# Building on a phenylalanine: a minibinder for a DNA packaging protein

The only aromatic side chain in this site is a phenylalanine on one of the target's helices, with a lysine and a glutamine close by. The target is a DNA packaging protein, or possibly one domain of it, and the binder is a 93-residue minibinder. Structures and binding changes here all come from computation; none has been checked by experiment.

Target: MIISIEEGRNALRVDGDYNDDIIKPLIESIPEYLYLTTGHDWDDGKETHPLAKTTAKFVLQLWFDPQTDDSIRLKRTIDGLLVSLTALGRTQNG

Starting design: RFTLEDFLDTLRKFFENNVRNTDDKEDIDKLKELFIALEEAFNDPNTDEEEYEKALERFLDFFIEVYGGDDNKDLYKDIKSSFFSLVKLAIEN

Modelled complex:
Amino acid sequence: MIISIEEGRNALRVDGDYNDDIIKPLIESIPEYLYLTTGHDWDDGKETHPLAKTTAKFVLQLWFDPQTDDSIRLKRTIDGLLVSLTALGRTQNG
Amino acid sequence: RFTLEDFLDTLRKFFENNVRNTDDKEDIDKLKELFIALEEAFNDPNTDEEEYEKALERFLDFFIEVYGGDDNKDLYKDIKSSFFSLVKLAIEN
Repeated sequence: MIISIEEGRNALRVDGDYNDDIIKPLIESIPEYLYLTTGHDWDDGKETHPLAKTTAKFVLQLWFDPQTDDSIRLKRTIDGLLVSLTALGRTQNG
Repeated sequence: RFTLEDFLDTLRKFFENNVRNTDDKEDIDKLKELFIALEEAFNDPNTDEEEYEKALERFLDFFIEVYGGDDNKDLYKDIKSSFFSLVKLAIEN
């Protein structure tokens, strides 16, 4: 996993496990999403890059609460983060 | 491995991908000015680490001011922390 369930709850500003049935499947889907969108495996057993963790938190926020106005801003930021992760991944492909 | 040039390329791609038909030309011009100042700081052999970090902070703080939302301030602070972690990695090489 890129982020833990506790990191996900904190990013979403939710307390306790009430939303875990929603949050957990979303967090579990993030590694494949980042792989497909950046061409690099960010969940490879090594220490997770801070930029990948931040990107995962943005993606989780968008998926958890896809409000129209905030969703447009979040998606724009996510698109930039994915471009940055793609560039970073190329420096790691050695 | 991960160099200062790699860091600038990563940050440039992040910044440029976020700049679209932005409503305020003055904001875009200021972001470009701050990024040029950051590039100049990295290219000057007399620049110390504190000066690099201040240039990066000015750029990221203004980016967050322009593109960040009130509802997601903690997430946008995480962007700042992530790029500070990356620049420290690049400097240590």

The phenylalanine is the target's Phe58. In the starting design, the binder's Leu75, Tyr76 and Ile79, all on helix 4, pack against it. Further along that helix, Asp78 pairs with the target's Lys57, Ser82 hydrogen-bonds at Pro50 and Thr54, and Leu86 reaches Leu51 and Leu88. Helix 1 covers a second stretch of the target: Phe14 lies on Gly80 and Leu81, Asn17 is beside Asp79, and Thr10 meets Ser84. Phe2, in the loop before helix 1, covers Leu88 and Thr91.

Each change below is made on the best design so far and compared with it. A change is carried forward only if its predicted binding is stronger.

## Alanine for Lys13, glutamine for Tyr67, serine for Gly69

This design combines alanine in place of Lys13, glutamine in place of Tyr67 and serine in place of Gly69. It is expected to be a much weaker binder, so the starting design remains the best. Before the change, Lys13 packs on the target's Val83 with its charge near the like charge of Arg90, Tyr67 packs on Arg76, and Gly69 only comes near Arg73. The new complex is not modelled with confidence, so its contacts cannot explain the loss or say which change matters.

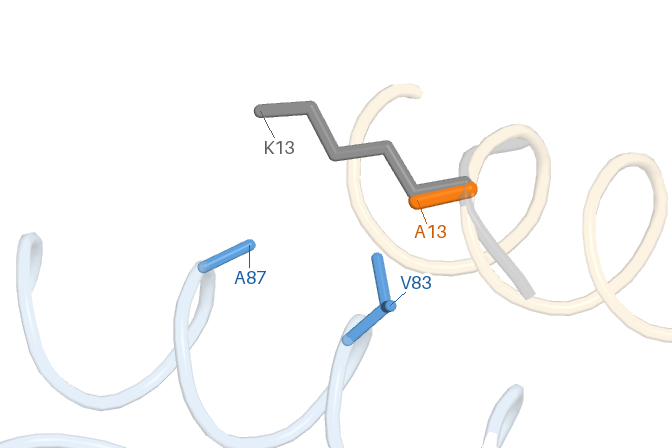
Alanine in place of Lys13, laid onto the earlier design's pose, near the target's Val83 and Ala87; the old side chain is gray, the new one orange and the target's residues blue. Only one of the repeated predictions is pictured each time, with dashes for its possible hydrogen bonds; the description keeps to bonds found in a majority of the models.

## Threonine for Asn18

Here threonine takes the place of Asn18 on helix 1. Predicted binding is stronger, and this becomes the best design so far. Asn18 makes a hydrogen bond from its backbone to the target's Arg76. Thr18 loses that bond and is merely close to Arg76, Thr77 and Gly80. Elsewhere, the binder's Arg20 gains a salt bridge with Asp79, while Tyr67 no longer packs on Arg76. The new pairing of opposite charges may account for part of the gain, though the contacts do not settle it.

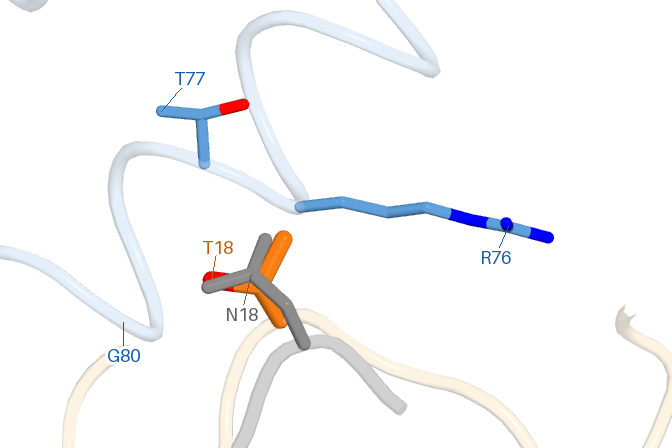
Threonine in place of Asn18, with the target's Arg76, Thr77 and Gly80.

## Glutamic acid for Asp23, glutamine for Tyr67, arginine for Asp71

Three changes come together: glutamic acid in place of Asp23, glutamine in place of Tyr67 and arginine in place of Asp71. The design is expected to be a stronger binder and becomes the best so far. Asp23 gives up a salt bridge with the target's Arg76, and Glu23 finds no lasting partner. Residue 67 keeps its backbone hydrogen bond to Arg73. In the loop, Asp71 had sat near the like charge of Asp70, whereas Arg71 packs on Asp70 and Thr68. Swapping repulsion for attraction there probably helps, but the three changes are not separated. Asn21 also now packs on Arg76, and Ile79 on Leu81.

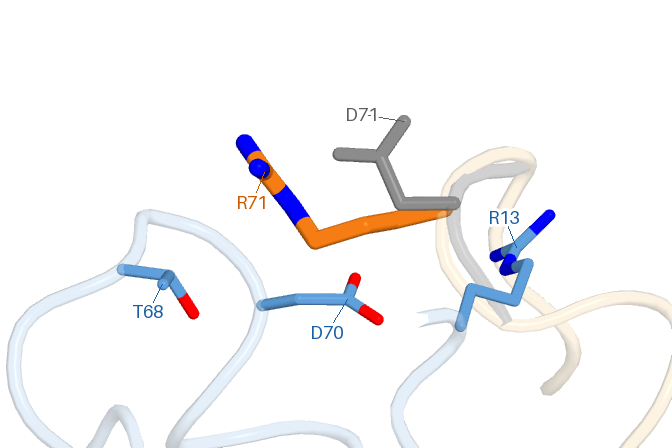
Arginine in place of Asp71, with the target's Arg13, Thr68 and Asp70.

## Tyrosine for Asn17

This design puts tyrosine in place of Asn17 on helix 1. The change is predicted to be strongly deleterious, and the best design so far stands. The Asn17 side chain hydrogen-bonds to the backbone of the target's Arg76 and packs on Asp79 and Gly80. No reliable placement is found for the tyrosine version. A likely reason is size: tyrosine is far bulkier than asparagine, in a spot where the smaller side chain already sits against the target.

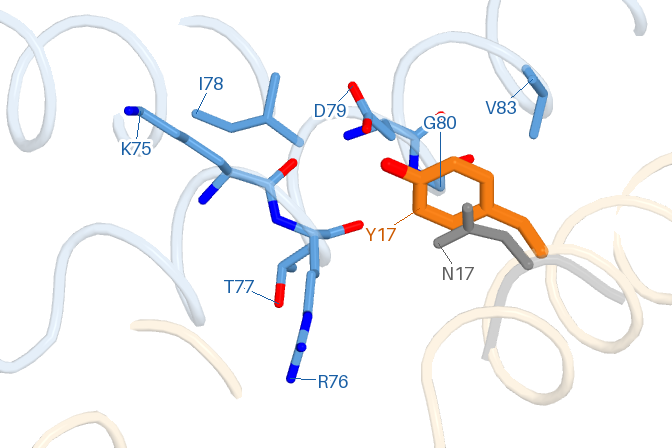
Tyrosine in place of Asn17, laid onto the earlier design's pose, with the target's Arg76, Asp79, Gly80 and neighboring residues.

## Isoleucine for Phe14, phenylalanine for Leu75, arginine for Ile79

Isoleucine replaces Phe14, phenylalanine replaces Leu75 and arginine replaces Ile79. Predicted binding is much weaker, and nothing is kept. The binder moves to a different place on the target: Ile14 now meets Tyr33 and Leu36, Phe75 meets Tyr35 and Asp41, and Arg79 holds no steady contact. Before, Ile79 packed on Phe58 and Leu81, greasy neighbors that offer little to a charged arginine. That may contribute, but the three changes cannot be told apart.

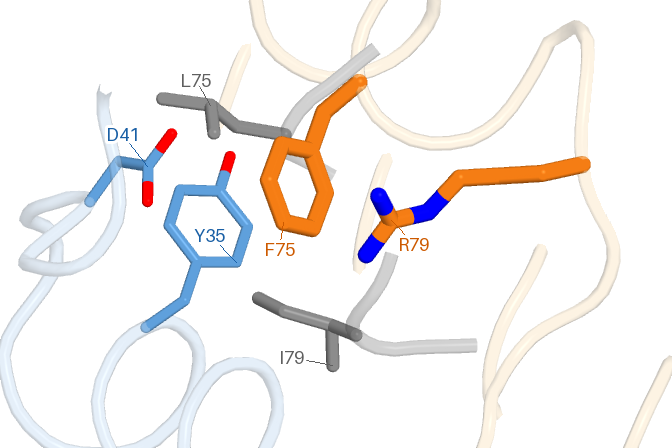
Phenylalanine in place of Leu75 and arginine in place of Ile79, with the old binder laid onto the new pose, near the target's Tyr35 and Asp41.

## Alanine for Lys13, tyrosine for Asn21, alanine for Ser82

Alanine stands in for Lys13, tyrosine for Asn21 and alanine for Ser82. Together they are predicted to be neutral, so the best design so far is unchanged. Ala13 still packs on the target's Val83, and Tyr21 still packs on Arg76. Ala82 loses the serine's hydrogen bonds to the Pro50 backbone and to Thr54 but keeps its packing on Pro50 and Leu51. The binder's Asp78 gains a hydrogen bond to Thr54, which may offset part of that loss.

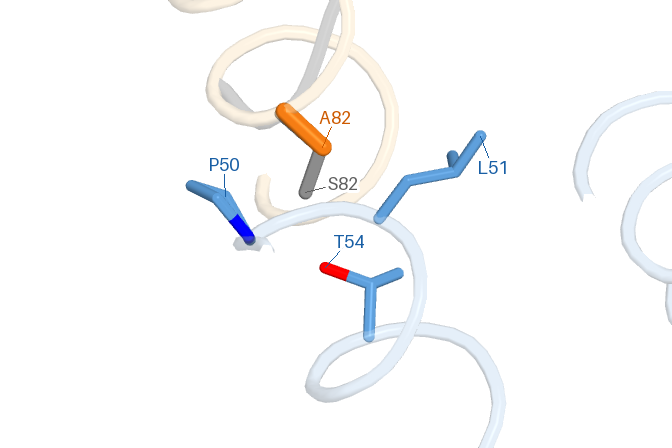
Alanine in place of Ser82, with the target's Pro50, Leu51 and Thr54.

## Valine for Phe14, serine for Asp78, leucine for Ile79

This design carries valine in place of Phe14, serine in place of Asp78 and leucine in place of Ile79. It is expected to be a much weaker binder and is set aside. Val14 only grazes the target's Gly80 and Ser84, losing the contact with Leu81. Ser78 gives up both the salt bridge with Lys57 and the backbone hydrogen bond to Thr54. Leu79, by contrast, still packs on Phe58 and Leu81 and adds Thr54. The loss therefore seems more likely to come from residues 14 and 78, where a smaller and an uncharged side chain hold less, though no single change is isolated.

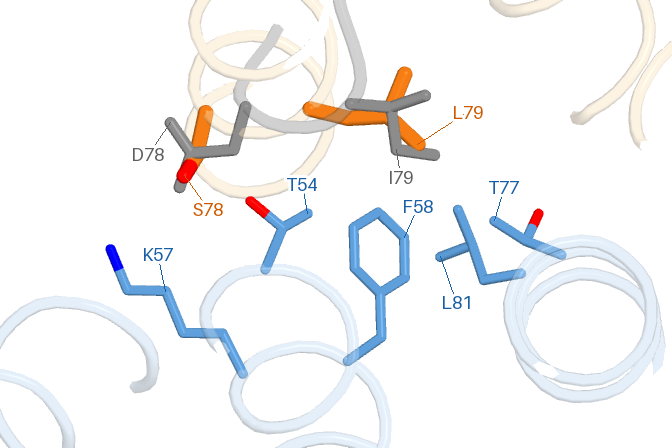
Leucine in place of Ile79 and serine in place of Asp78, with the target's Thr54, Lys57, Phe58, Thr77 and Leu81.

## Lysine for Gly68

Lysine takes the place of Gly68, in the loop before helix 4. The change is predicted to be strongly deleterious, and the best design so far remains. Gly68 is close to the target's Arg73 without packing on it; Lys68 has no steady contact, and the whole binder shifts. Contacts far from the loop go too: Phe2 with Thr91, the Thr10 backbone hydrogen bond to Ser84, and Phe14 with Gly80. A long side chain where there was none is probably hard to fit here.

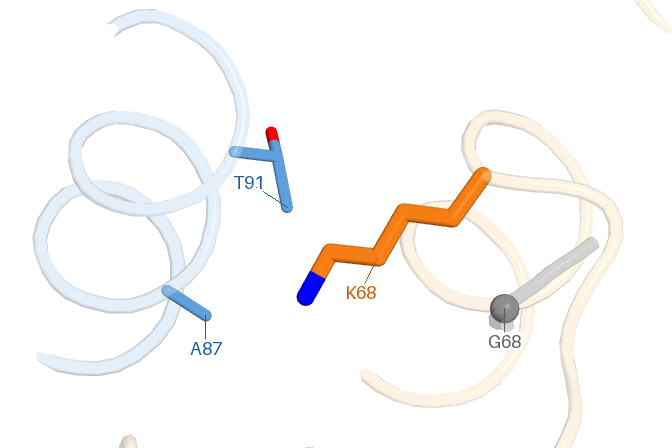
Lysine in place of Gly68, with the old binder laid onto the new pose, near the target's Ala87 and Thr91.

## Alanine for Ile28

In this design alanine replaces Ile28 on helix 2. Predicted binding is essentially unchanged, and the change is not carried forward. Neither side chain has a steady contact with the target, so a small effect is what one would expect. The binder's Glu23 does pick up a salt bridge with the target's Arg76, without a predicted gain overall.

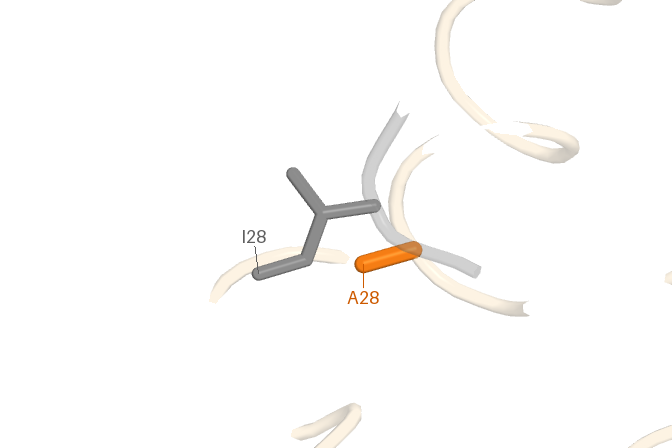
Alanine in place of Ile28, where no target residue is close enough to be drawn.

## Threonine for Asn72

Threonine goes in place of Asn72, at the loop that leads into helix 4. This is predicted to be neutral, and the best design so far keeps its asparagine. Asn72 hydrogen-bonds to the target's Asp70; Thr72 hydrogen-bonds to Arg73 instead, and the binder's Tyr76 gains a bond to Arg73 as well. Both side chains are small and polar, so one polar partner seems to be traded for another.

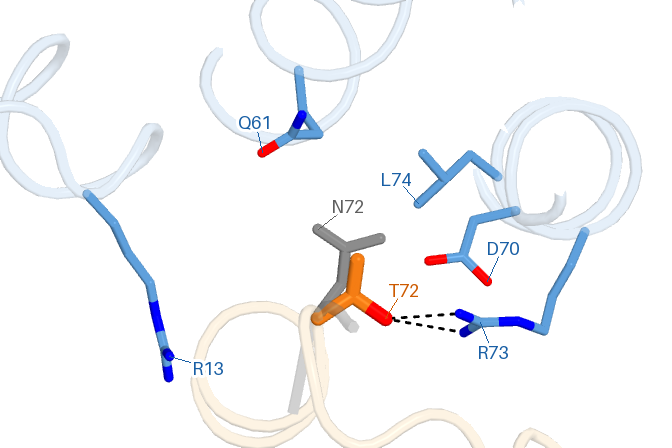
Threonine in place of Asn72, with the target's Arg13, Gln61, Asp70, Arg73 and Leu74.

## Threonine for Asp6

The change here is threonine in place of Asp6, near the start of helix 1. The design is expected to be a weaker binder, and it is not kept. Both the old and the new side chain pack on the target's Thr91, and no other contact is seen to change. The contacts leave this loss unexplained.

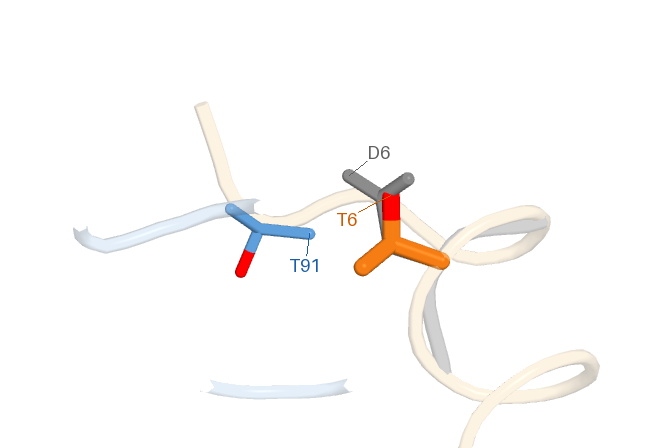
Threonine in place of Asp6, with the target's Thr91.

## Glutamine for Phe2, glutamic acid for Gly68, tyrosine for Leu86

Glutamine replaces Phe2, glutamic acid replaces Gly68 and tyrosine replaces Leu86. Predicted binding is much weaker, so the best design so far holds. The binder shifts on the target. Phe2 had packed on Leu88 and Thr91, but Gln2 only comes near Arg13. Glu68 makes no steady contact, and Tyr86 lands on Asp79 instead of Leu51 and Leu88. Losing greasy contact with those leucines probably costs binding, although the share of each change is unknown.

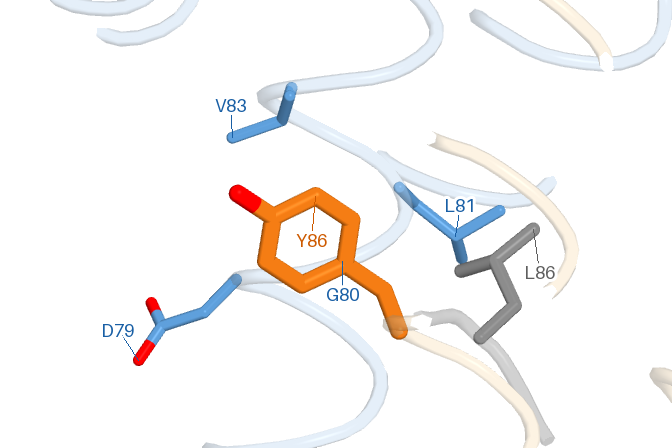
Tyrosine in place of Leu86, with the old binder laid onto the new pose, near the target's Asp79, Gly80, Leu81 and Val83.

## Alanine for Lys13

Alanine replaces Lys13 with no other change. It is predicted to be neutral, and lysine stays in the best design so far. Ala13 keeps the packing on the target's Val83 and removes a positive charge from beside Arg90. Relief from that repulsion may be balanced by the loss of the longer side chain. On this background, at least, the lysine is not essential.

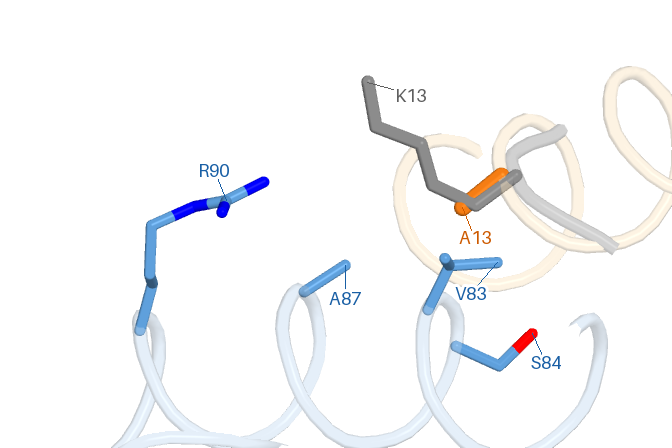
Alanine in place of Lys13, with the target's Val83, Ser84, Ala87 and Arg90.

## Tyrosine for Leu86

Tyrosine now replaces Leu86 alone. Predicted binding is weaker, and leucine is retained. Tyr86 still packs on the target's Leu51 and Leu88 and adds His49, so the site itself loses no contact. Its neighbors do change: Phe2 swaps Thr91 for His49 and Gln92, and Tyr76 loses its hydrogen bond to Thr77. The larger, more polar side chain probably disturbs an arrangement that suits leucine.

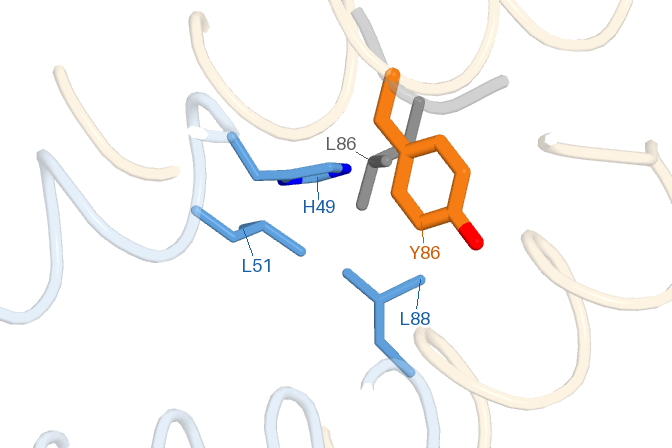
Tyrosine in place of Leu86, with the target's His49, Leu51 and Leu88.

## Isoleucine for Leu75, isoleucine for Ser82, tyrosine for Phe83

Isoleucine takes the place of both Leu75 and Ser82, and tyrosine that of Phe83. The combination is predicted to be strongly deleterious, and none of it is kept. Leu75 packs on the target's Lys57, Phe58 and Gln61, Ser82 bonds and packs around Pro50, and Phe83 packs on Leu51. The model gives no trustworthy placement for the new complex. At residue 82, lost hydrogen bonds alone are an unlikely cause, since alanine was tolerated there alongside other changes; the added bulk is a possible one.

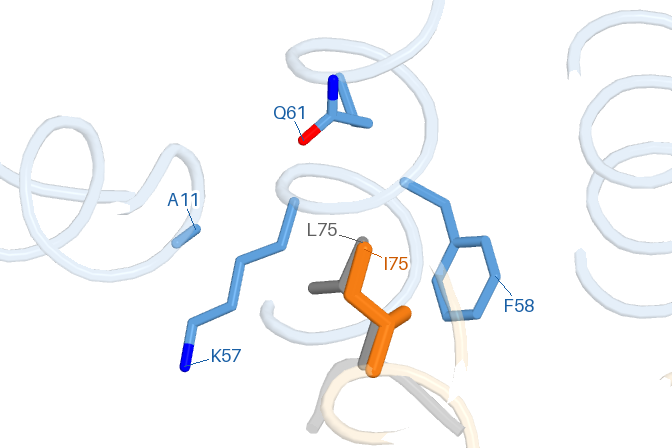
Isoleucine in place of Leu75, laid onto the earlier design's pose, with the target's Ala11, Lys57, Phe58 and Gln61.

## Arginine for Asn72, tyrosine for Leu75, tryptophan for Ser85

Arginine replaces Asn72, tyrosine replaces Leu75 and tryptophan replaces Ser85. This design is expected to be a much weaker binder, leaving the best design so far in place. Arg72 gains a salt bridge with the target's Asp70, and Trp85 still packs on Pro50. Tyr75, however, packs on Arg13 and Gln61, no longer on Lys57 or Phe58, and Arg71 loses Thr68. The lost greasy contact with Phe58 is a plausible cause, not an isolated one.

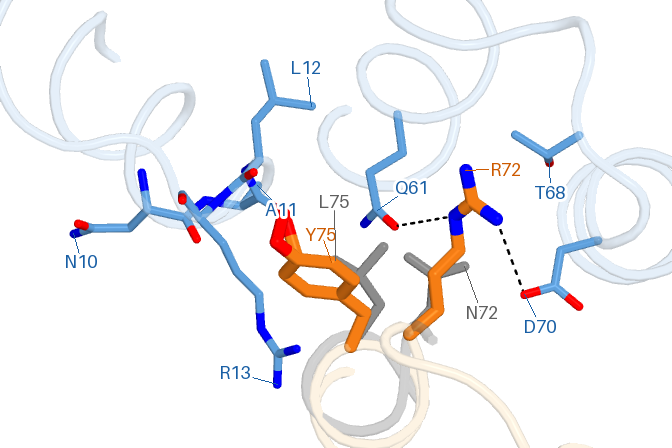
Tyrosine in place of Leu75 and arginine in place of Asn72, with the target's Arg13, Gln61, Thr68, Asp70 and neighboring residues.

## Asparagine for Asp6

Asparagine replaces Asp6, removing the charge while nearly keeping the size. Predicted binding barely moves, and aspartic acid stays. Asn6 packs on the target's Thr91 just as Asp6 does. The negative charge therefore seems to matter little here, which also makes its loss a poor explanation for the weaker threonine design.

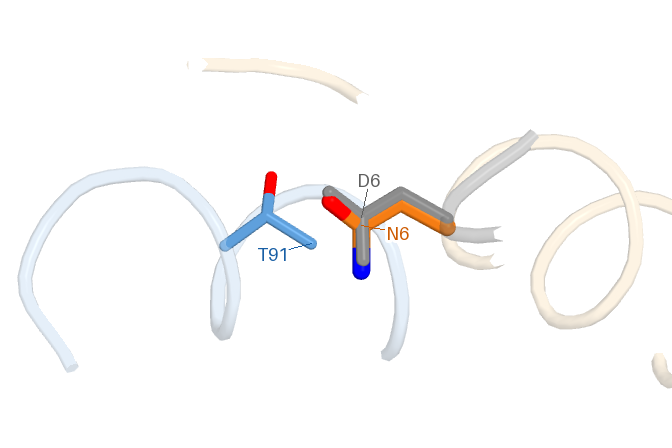
Asparagine in place of Asp6, with the target's Thr91.

## Aspartic acid for Phe14

Aspartic acid goes in place of Phe14, as a single change. It is predicted to be strongly deleterious, and phenylalanine is kept. Phe14 packs on the target's Gly80 and Leu81; with Asp14 the complex has no dependable pose. A small charged side chain cannot replace a large greasy one against Leu81, which is the likely reason.

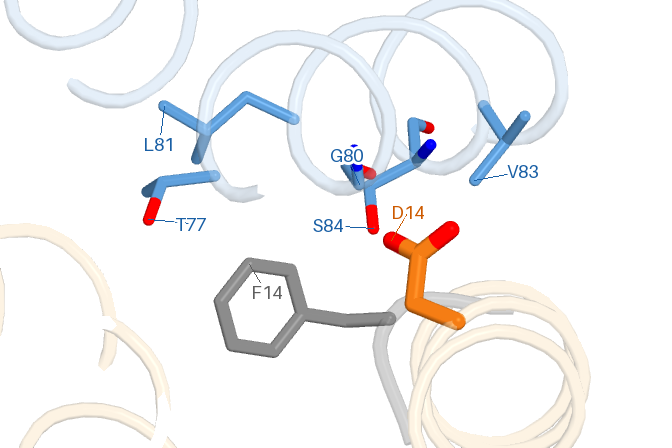
Aspartic acid in place of Phe14, laid onto the earlier design's pose, with the target's Thr77, Gly80, Leu81, Val83 and Ser84.

## Tryptophan for Thr10, glutamine for Phe63, asparagine for Leu75

Tryptophan replaces Thr10, glutamine replaces Phe63 and asparagine replaces Leu75. Predicted binding is much weaker, and the best design so far is unchanged. Thr10 packs on the target's Ser84 and bonds to it through its backbone, Phe63 lies near Thr77, and Leu75 covers Phe58. The new complex cannot be placed with confidence. Polar asparagine is a poor match for Phe58, but the bulky tryptophan or the change at Phe63 could matter as much.

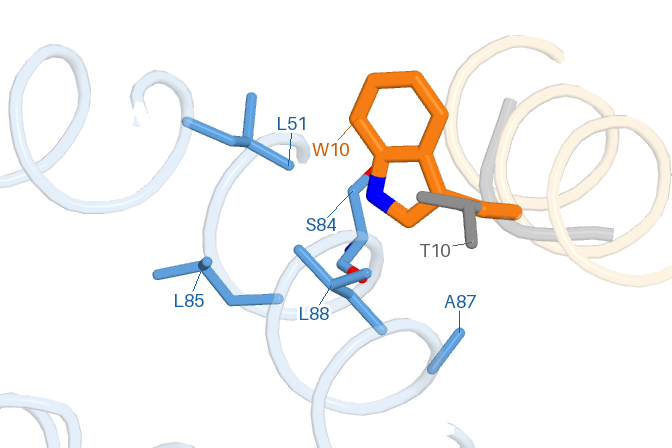
Tryptophan in place of Thr10, laid onto the earlier design's pose, with the target's Leu51, Ser84, Leu85, Ala87 and Leu88.

## The final design

The overall best design carries threonine at 18, glutamic acid at 23, glutamine at 67 and arginine at 71. It is expected to be a much stronger binder than the starting design, and its interface is modelled with confidence.

Final design: RFTLEDFLDTLRKFFENTVRNTEDKEDIDKLKELFIALEEAFNDPNTDEEEYEKALERFLDFFIEVQGGDRNKDLYKDIKSSFFSLVKLAIEN

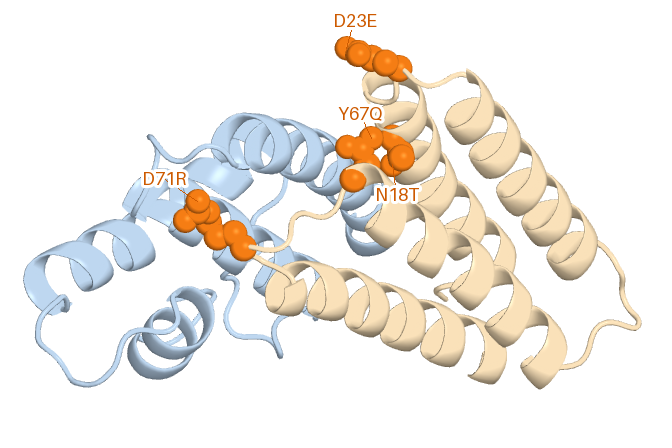
The whole final complex, with the target in pale blue, the binder in pale orange and the side chains that differ from the start as orange spheres.

## What this target wants from a binder

The predictions favor a greasy helix 4 against the target's Phe58 and Leu51. Leucine at 75 is the safest choice: every design that replaces it is predicted to be much weaker, though always with other changes alongside. Residue 79 should probably stay greasy. Leucine at 86 has firmer support, since tyrosine alone is predicted to weaken binding.

On helix 1, the predictions favor a large greasy side chain at 14, facing Gly80 and Leu81. Aspartic acid fails there alone, and isoleucine and valine appear only in much weaker combinations. Asparagine suits 17, where tyrosine is predicted to be very costly. Phe2 is probably worth keeping over Leu88.

Charge matters near the target's Asp70 and Lys57. Arginine at 71 fits beside Asp70, and aspartic acid at 78 pairs with Lys57, but neither has been tested alone. Threonine at 18 is favored on its own, for reasons the contacts only partly show.

Other positions are more forgiving. Alanine at 13, alanine at 28, threonine at 72 and asparagine at 6 are each predicted to be neutral, while threonine at 6 is not. Alanine at 82 is tolerated in combination.

The things to avoid are a long side chain at Gly68, extra bulk at 17, and polar or charged groups facing Phe58 or Leu81. Serine at Gly69 remains an open question, having appeared only in a failed combination.